Editing a nanobody against a Bacteroidota acylphosphatase

The target is an acylphosphatase from Bacteroidota: MKTVRLIIKGKVQGVFYRATAKDVADLTGVKGWVKNLPDNNVEITATATEETLQKFINWCKQGPPKARVDDVIVEELDLEEFNGFRIIR

Our starting nanobody, numbered sequentially along its chain, is: EVQLVESGGGLVQPGGSLRLSCAASGYTIKYDPVGWYRQAPGKGREFVAAISSGGSTRYADSVKGRFTISRDNSKNTVYLQMNSLRAEDTAVYYCAAYDILRNLGLYWGQGTQVTVSS

Every structure here is computed, and every effect on binding is judged from a prediction model's rating of the interface, not measured.

1. We begin with two edits in the nanobody: tryptophan in place of Ala50 in CDR2 and tyrosine in place of Ala97 in CDR3. Ala50 rests against the target's Leu27, which Ala97 only grazes. The variant scores far below the starting design, which remains the reference, our best design so far. No reliable binding arrangement emerges. Perhaps there is too little room around Leu27, though either ring could be responsible.

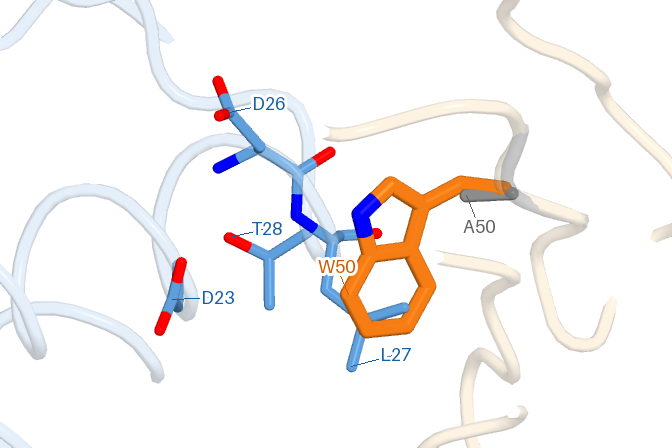
Tryptophan in place of Ala50, overlaid on the reference pose, with the old side chain gray, the new one orange and target Asp23, Asp26, Leu27 and Thr28 blue. Each close-up shows one of several predicted models, with close polar atoms joined by dashes; some don't hold up in repeat predictions, and the text doesn't count them.

2. Next comes tyrosine in place of Ala96, a CDR3 residue just within reach of target Leu27. This is a much poorer predicted binder than the reference. The model cannot place it with confidence, which suggests that the position has no space for a large ring.

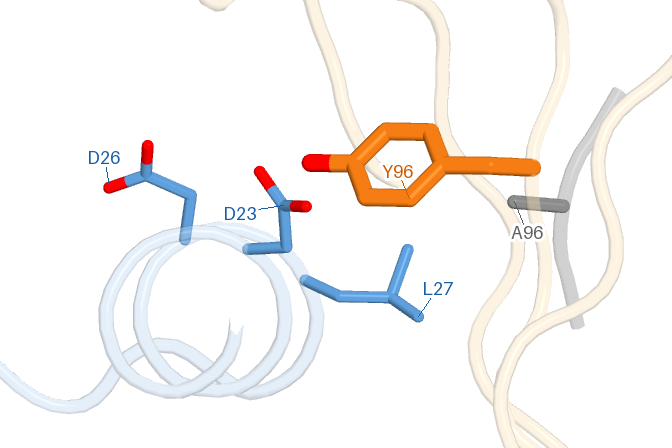
Tyrosine in place of Ala96, near target Asp23, Asp26 and Leu27.

3. This step puts alanine in place of Gly35 in CDR1 and threonine in place of Arg58 in CDR2. Gly35 brushes target Leu27, while Arg58 hydrogen-bonds to the backbone of target Asp26 and Leu27 and lies against Gly29. The pair is expected to reduce affinity sharply, and the docking becomes uncertain. Threonine is probably too short to make arginine's bonds, but the added methyl at position 35 may also matter.

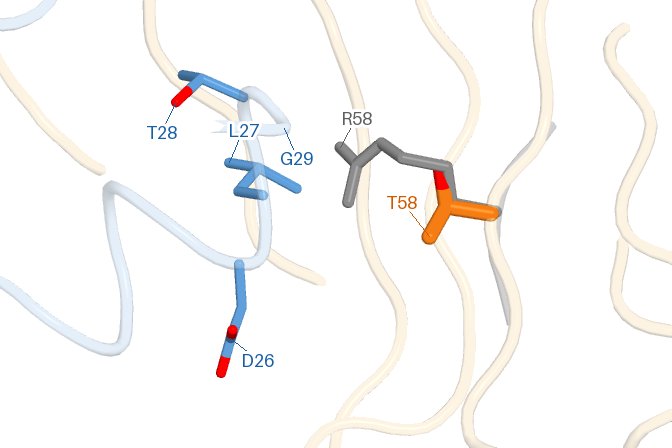
Threonine in place of Arg58, overlaid on the reference pose beside target Asp26 through Gly29.

4. Now consider threonine in place of Leu106, which reaches from CDR3 to target Asp23, Val24 and Leu27. The design scores far below the reference and yields no convincing complex. A shorter, more polar side chain likely covers this largely nonpolar patch poorly.

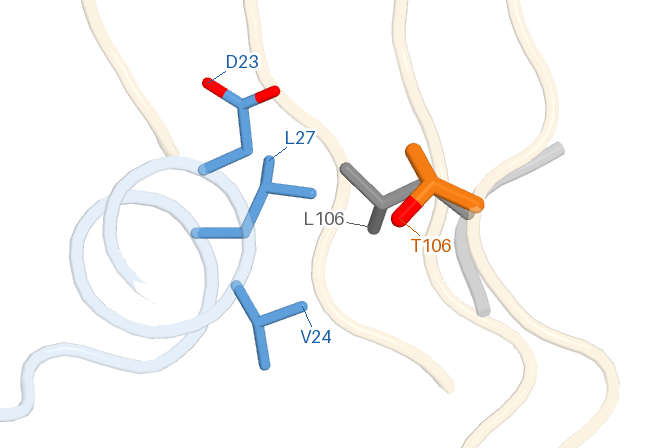
Threonine in place of Leu106, near target Asp23, Val24 and Leu27.

5. In CDR2 we take isoleucine in place of Ala50, which touches target Leu27, and lysine in place of Arg58, which bonds to the target backbone at Asp26 and Leu27. The result is a far poorer predicted binder, with no dependable pose. Lysine keeps the charge but lacks arginine's spread of hydrogen-bond donors, and isoleucine adds bulk. Either could explain the loss.

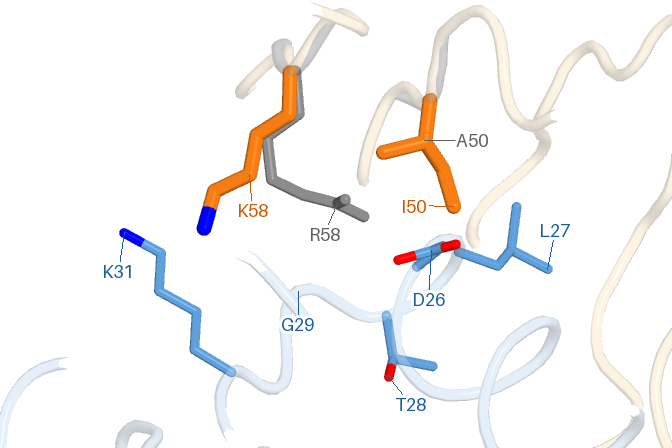
Lysine in place of Arg58 and isoleucine in place of Ala50, overlaid on the reference pose beside target Asp26 through Gly29 and Lys31.

6. Here we have phenylalanine in place of Tyr98, the CDR3 ring that leans on target Trp59. The variant scores above the reference and takes over that role. Phe98 keeps Trp59 and adds target Val24 and Thr28, although the nanobody's Leu106 lets go of target Leu27. Removing the hydroxyl plausibly lets the ring settle further into a mostly hydrophobic site.

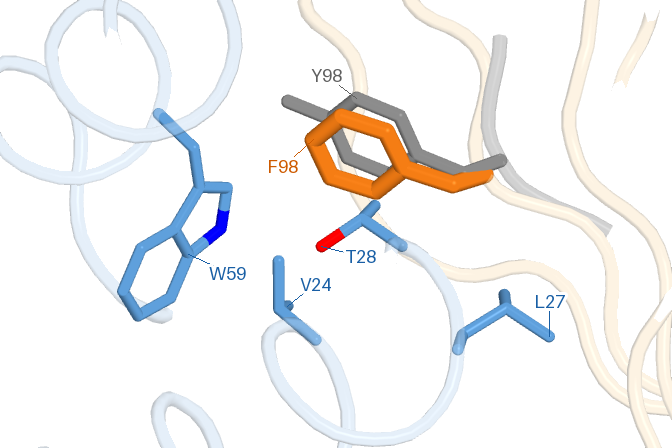
Phenylalanine in place of Tyr98, near target Val24, Leu27, Thr28 and Trp59.

7. The next edit is methionine in place of Leu106, which now contacts target Asp23 and Val24. Predicted binding is essentially unchanged, so leucine stays. Methionine holds both contacts and also reaches target Leu27. A flexible hydrophobic chain seems an adequate substitute where threonine was not, but the extra contact brings no evident gain.

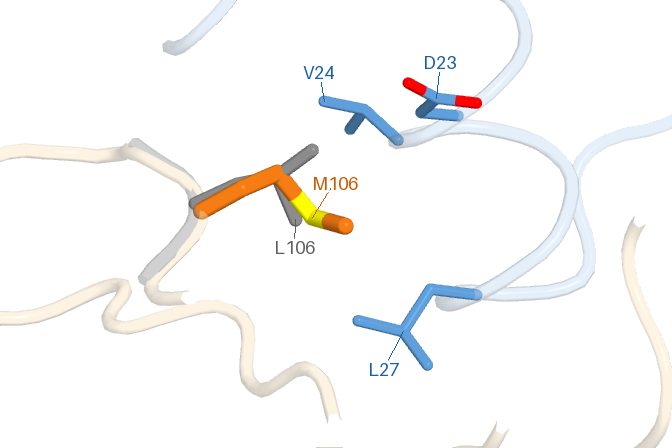
Methionine in place of Leu106, near target Asp23, Val24 and Leu27.

8. We combine valine in place of Pro33, in CDR1, with leucine in place of Ala50. Both original residues sit against target Leu27, and the proline also meets Thr28. A large drop in affinity is expected, and the model finds no trustworthy placement. Losing proline's rigidity or crowding Leu27 could be the cause; this step cannot separate them.

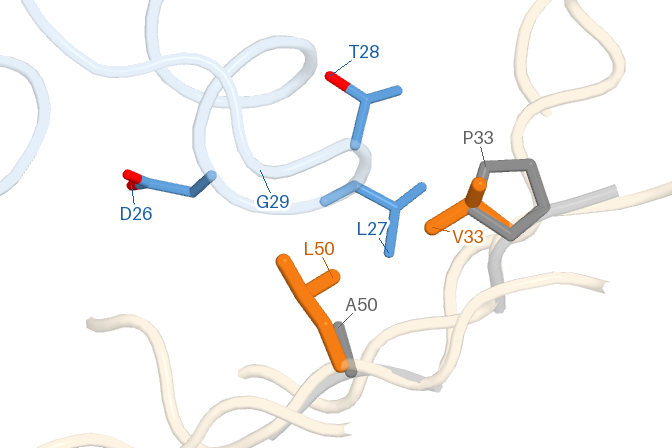
Valine in place of Pro33 and leucine in place of Ala50, overlaid on the reference pose beside target Asp26 through Gly29.

9. Take lysine in place of Phe98, whose ring spans target Val24, Thr28 and Trp59. This is a poorer predicted binder. Lysine retains only Val24, while the nanobody's Leu106 regains target Leu27. A slender, charged chain presumably cannot replace a broad nonpolar face against the tryptophan.

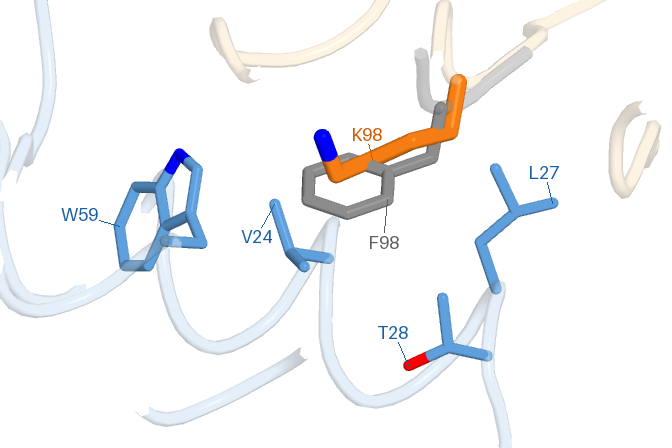
Lysine in place of Phe98, near target Val24, Leu27, Thr28 and Trp59.

10. Further along CDR3, we put glutamine in place of Ile100, which lies against target Lys55. The edit is expected to enhance affinity and enters the reference. Gln100 still touches Lys55, and new packing appears between nanobody Tyr37 and target Leu27, and between nanobody Asn103 and target Asn58. A neutral polar amide may suit a charged neighbor better, although no hydrogen bond to Lys55 appears.

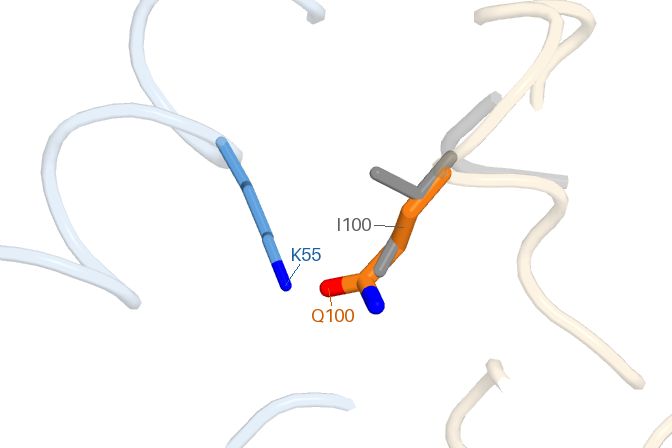
Glutamine in place of Ile100, beside target Lys55.

11. On this updated reference we revisit tyrosine in place of Ala96, which still only skims target Leu27. The variant scores far below the reference. This time we can see the ring pressing on target Asp23 and Leu27, while the nanobody's framework Tyr37 loses its hydrogen bonds to their backbone and its packing against Asp23. The new ring appears to displace a useful neighbor.

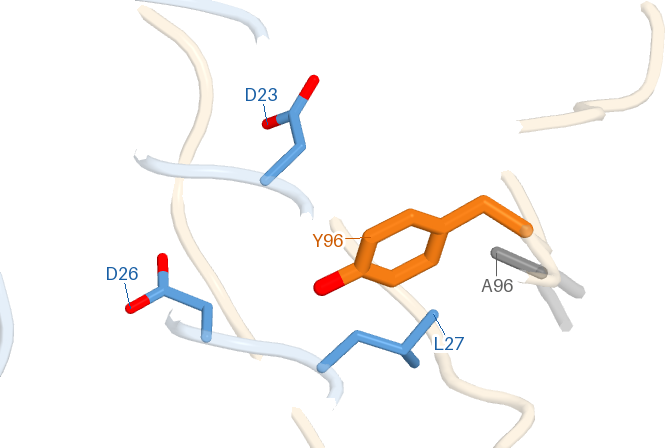
Tyrosine in place of Ala96, with target Asp23, Asp26 and Leu27.

12. This step pairs glutamate in place of Ala50, against target Leu27, with lysine in place of Gly105, a CDR3 residue faintly touching target Trp59. Together they give a poorer predicted binder. Glu50 keeps the Leu27 contact, and Lys105 grazes target Gln62. The nanobody's Leu104 picks up target Asn58 and Gln62, but its Tyr37, Asn103 and Leu106 each lose packing. An acid near target Asp26 may be unfavorable, though neither edit is tested alone.

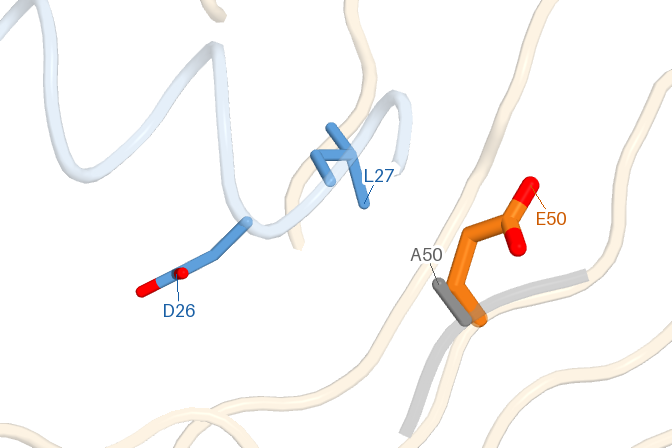
Glutamate in place of Ala50, near target Asp26 and Leu27.

13. Now we have serine in place of Asn103 and asparagine in place of Gly105, both in CDR3. Asn103 rests on target Asn58 and hydrogen-bonds to its backbone; Gly105 hardly reaches target Trp59. This is a far better predicted binder, and it becomes the reference. The backbones of nanobody Ser103 and Leu104 hydrogen-bond to target Gln62, which Asn105 merely brushes, and Leu104 nestles against target Asn58 and Gln62. Elsewhere, nanobody Tyr37 loses target Leu27, and Leu106 loses target Asp23 and Val24. The gain probably comes from a reseated loop, and we can credit only the pair.

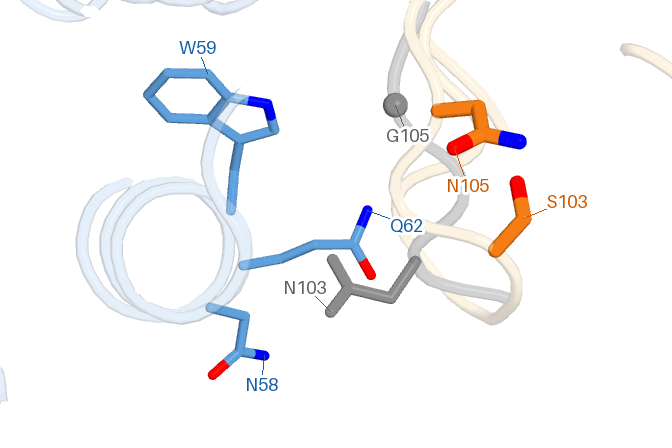
Serine in place of Asn103 and asparagine in place of Gly105, near target Asn58, Trp59 and Gln62.

14. Next are leucine in place of Arg58 and lysine in place of Ser103. The arginine bonds to the backbone of target Asp26 and Leu27, and the serine's backbone bonds to target Gln62. Predicted affinity falls steeply. Lys103 preserves its backbone bond, whereas Leu58 makes only glancing contact with target Asp26 through Gly29. That points to the lost arginine bonds as the likelier cause, without proving it.

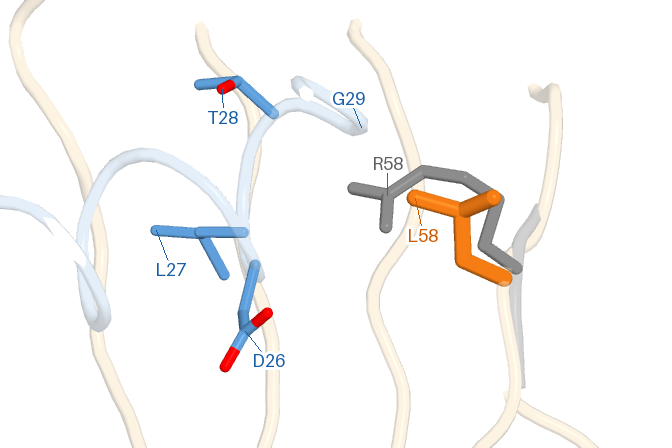
Leucine in place of Arg58, near target Asp26 through Gly29.

15. We try valine in place of Gln100, the neighbor of target Lys55. The design scores below the reference. Valine still meets Lys55, but nanobody Leu104 no longer packs against target Gln62. As with isoleucine, a branched hydrophobic residue seems less suitable here than glutamine.

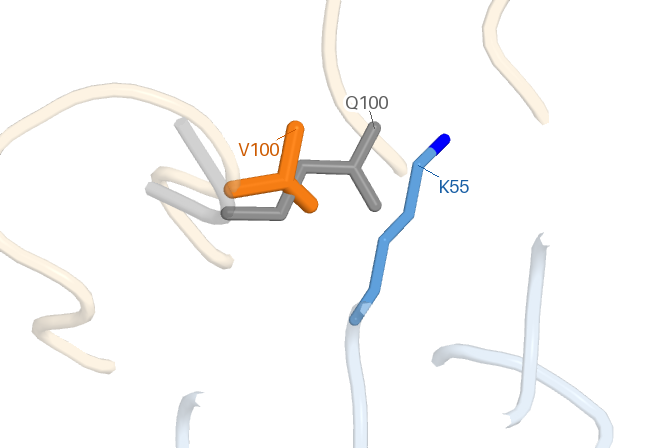
Valine in place of Gln100, beside target Lys55.

16. Consider histidine in place of Ala96, with its marginal contact to target Leu27. This edit is expected to reduce affinity greatly. Histidine and nanobody Tyr37 now lie against Leu27, and Leu106 regains target Val24, but framework Tyr37 and Trp108 both lose their packing against target Asp23. As with tyrosine, a ring here apparently disturbs the framework's fit around Asp23.

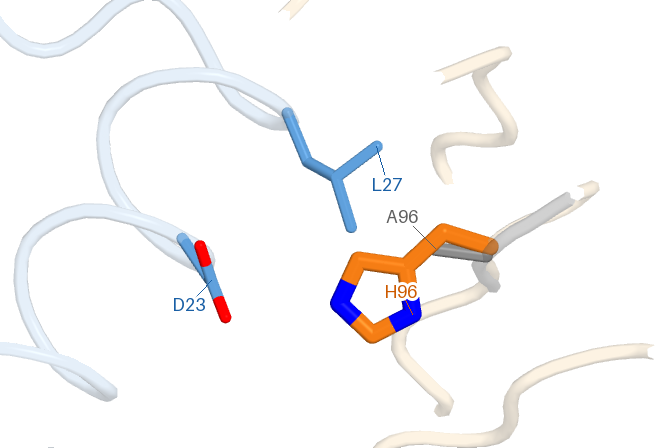
Histidine in place of Ala96, near target Asp23 and Leu27.

17. This step puts tyrosine in place of both Ala50 and Gln100, which contact target Leu27 and Lys55 respectively. The variant scores far below the reference, and its position on the target is unresolved. Crowding at position 50 would fit the earlier steps, but Tyr100 may contribute.

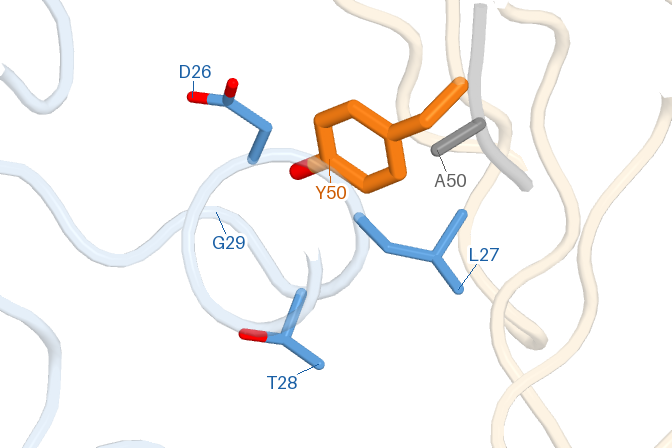
Tyrosine in place of Ala50, overlaid on the reference pose beside target Asp26 through Gly29.

18. Here the edit is lysine in place of Gln100, which sits against target Lys55. We get a much poorer predicted binder. The contact survives, and nanobody Leu106 recovers target Asp23, but two positive charges now lie close together. Repulsion is the likely explanation.

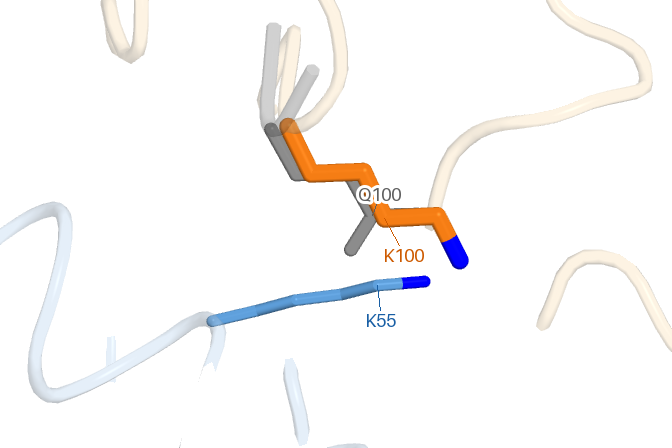
Lysine in place of Gln100, beside target Lys55.

19. We turn to serine in place of Ala50, which rests on target Leu27. The design scores about level with the reference, so alanine stays. Serine keeps the packing and adds a hydrogen bond to the Leu27 backbone. It seems small enough to fit, and the bond may only repay the cost of taking its hydroxyl out of water.

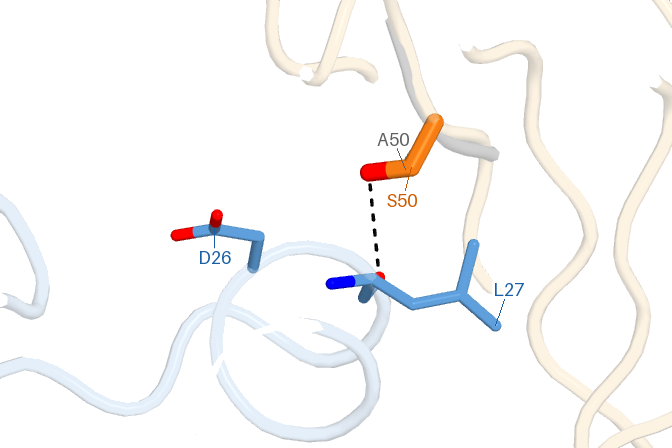
Serine in place of Ala50, near target Asp26 and Leu27.

The best design overall comes from step 13. It carries phenylalanine in place of Tyr98, glutamine in place of Ile100, serine in place of Asn103 and asparagine in place of Gly105. It is a far better predicted binder than the start, with a confidently modelled interface.

Its sequence is: EVQLVESGGGLVQPGGSLRLSCAASGYTIKYDPVGWYRQAPGKGREFVAAISSGGSTRYADSVKGRFTISRDNSKNTVYLQMNSLRAEDTAVYYCAAFDQLRSLNLYWGQGTQVTVSS

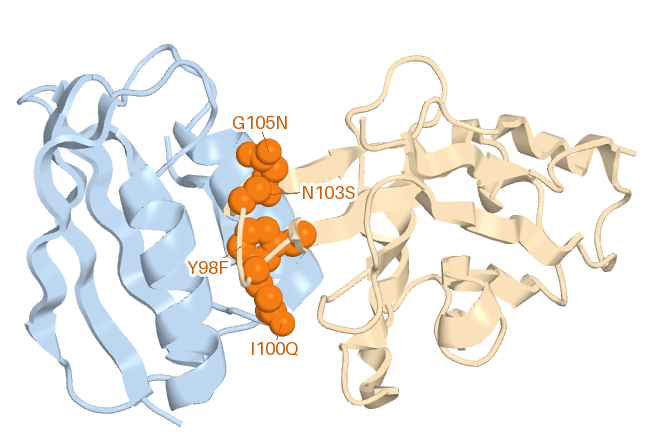
The final complex, with the target pale blue, the nanobody pale orange and the side chains that differ from the start as orange spheres.

So what does this target want? Around its Asp23 to Gly29, the predictions favor keeping the nanobody's original contacts. Framework Arg45 forms a salt bridge with target Asp23, which Tyr37 and Trp108 also contact, while Phe47 covers target Asp26 and Pro33 meets target Leu27. Arg58 supplies hydrogen bonds to the target backbone, and every variant lacking it scores far lower, though each carries a second edit. Small residues are favored near target Leu27: alanine at nanobody position 96, and alanine or serine at 50.

The predicted gains all lie in CDR3. Position 98 favors a nonpolar aromatic ring against target Val24, Thr28 and Trp59, and position 100 favors neutral, polar glutamine beside target Lys55. Ser103 with Asn105 gives a loop that offers its backbone to target Gln62 and lays Leu104 against Asn58 and Gln62.

The predictions argue against rings at nanobody position 96, lysine at 98 or 100, valine at 100 and, at least in the starting loop, threonine at 106. Bulk at position 50 also looks risky, although that evidence comes entirely from paired edits.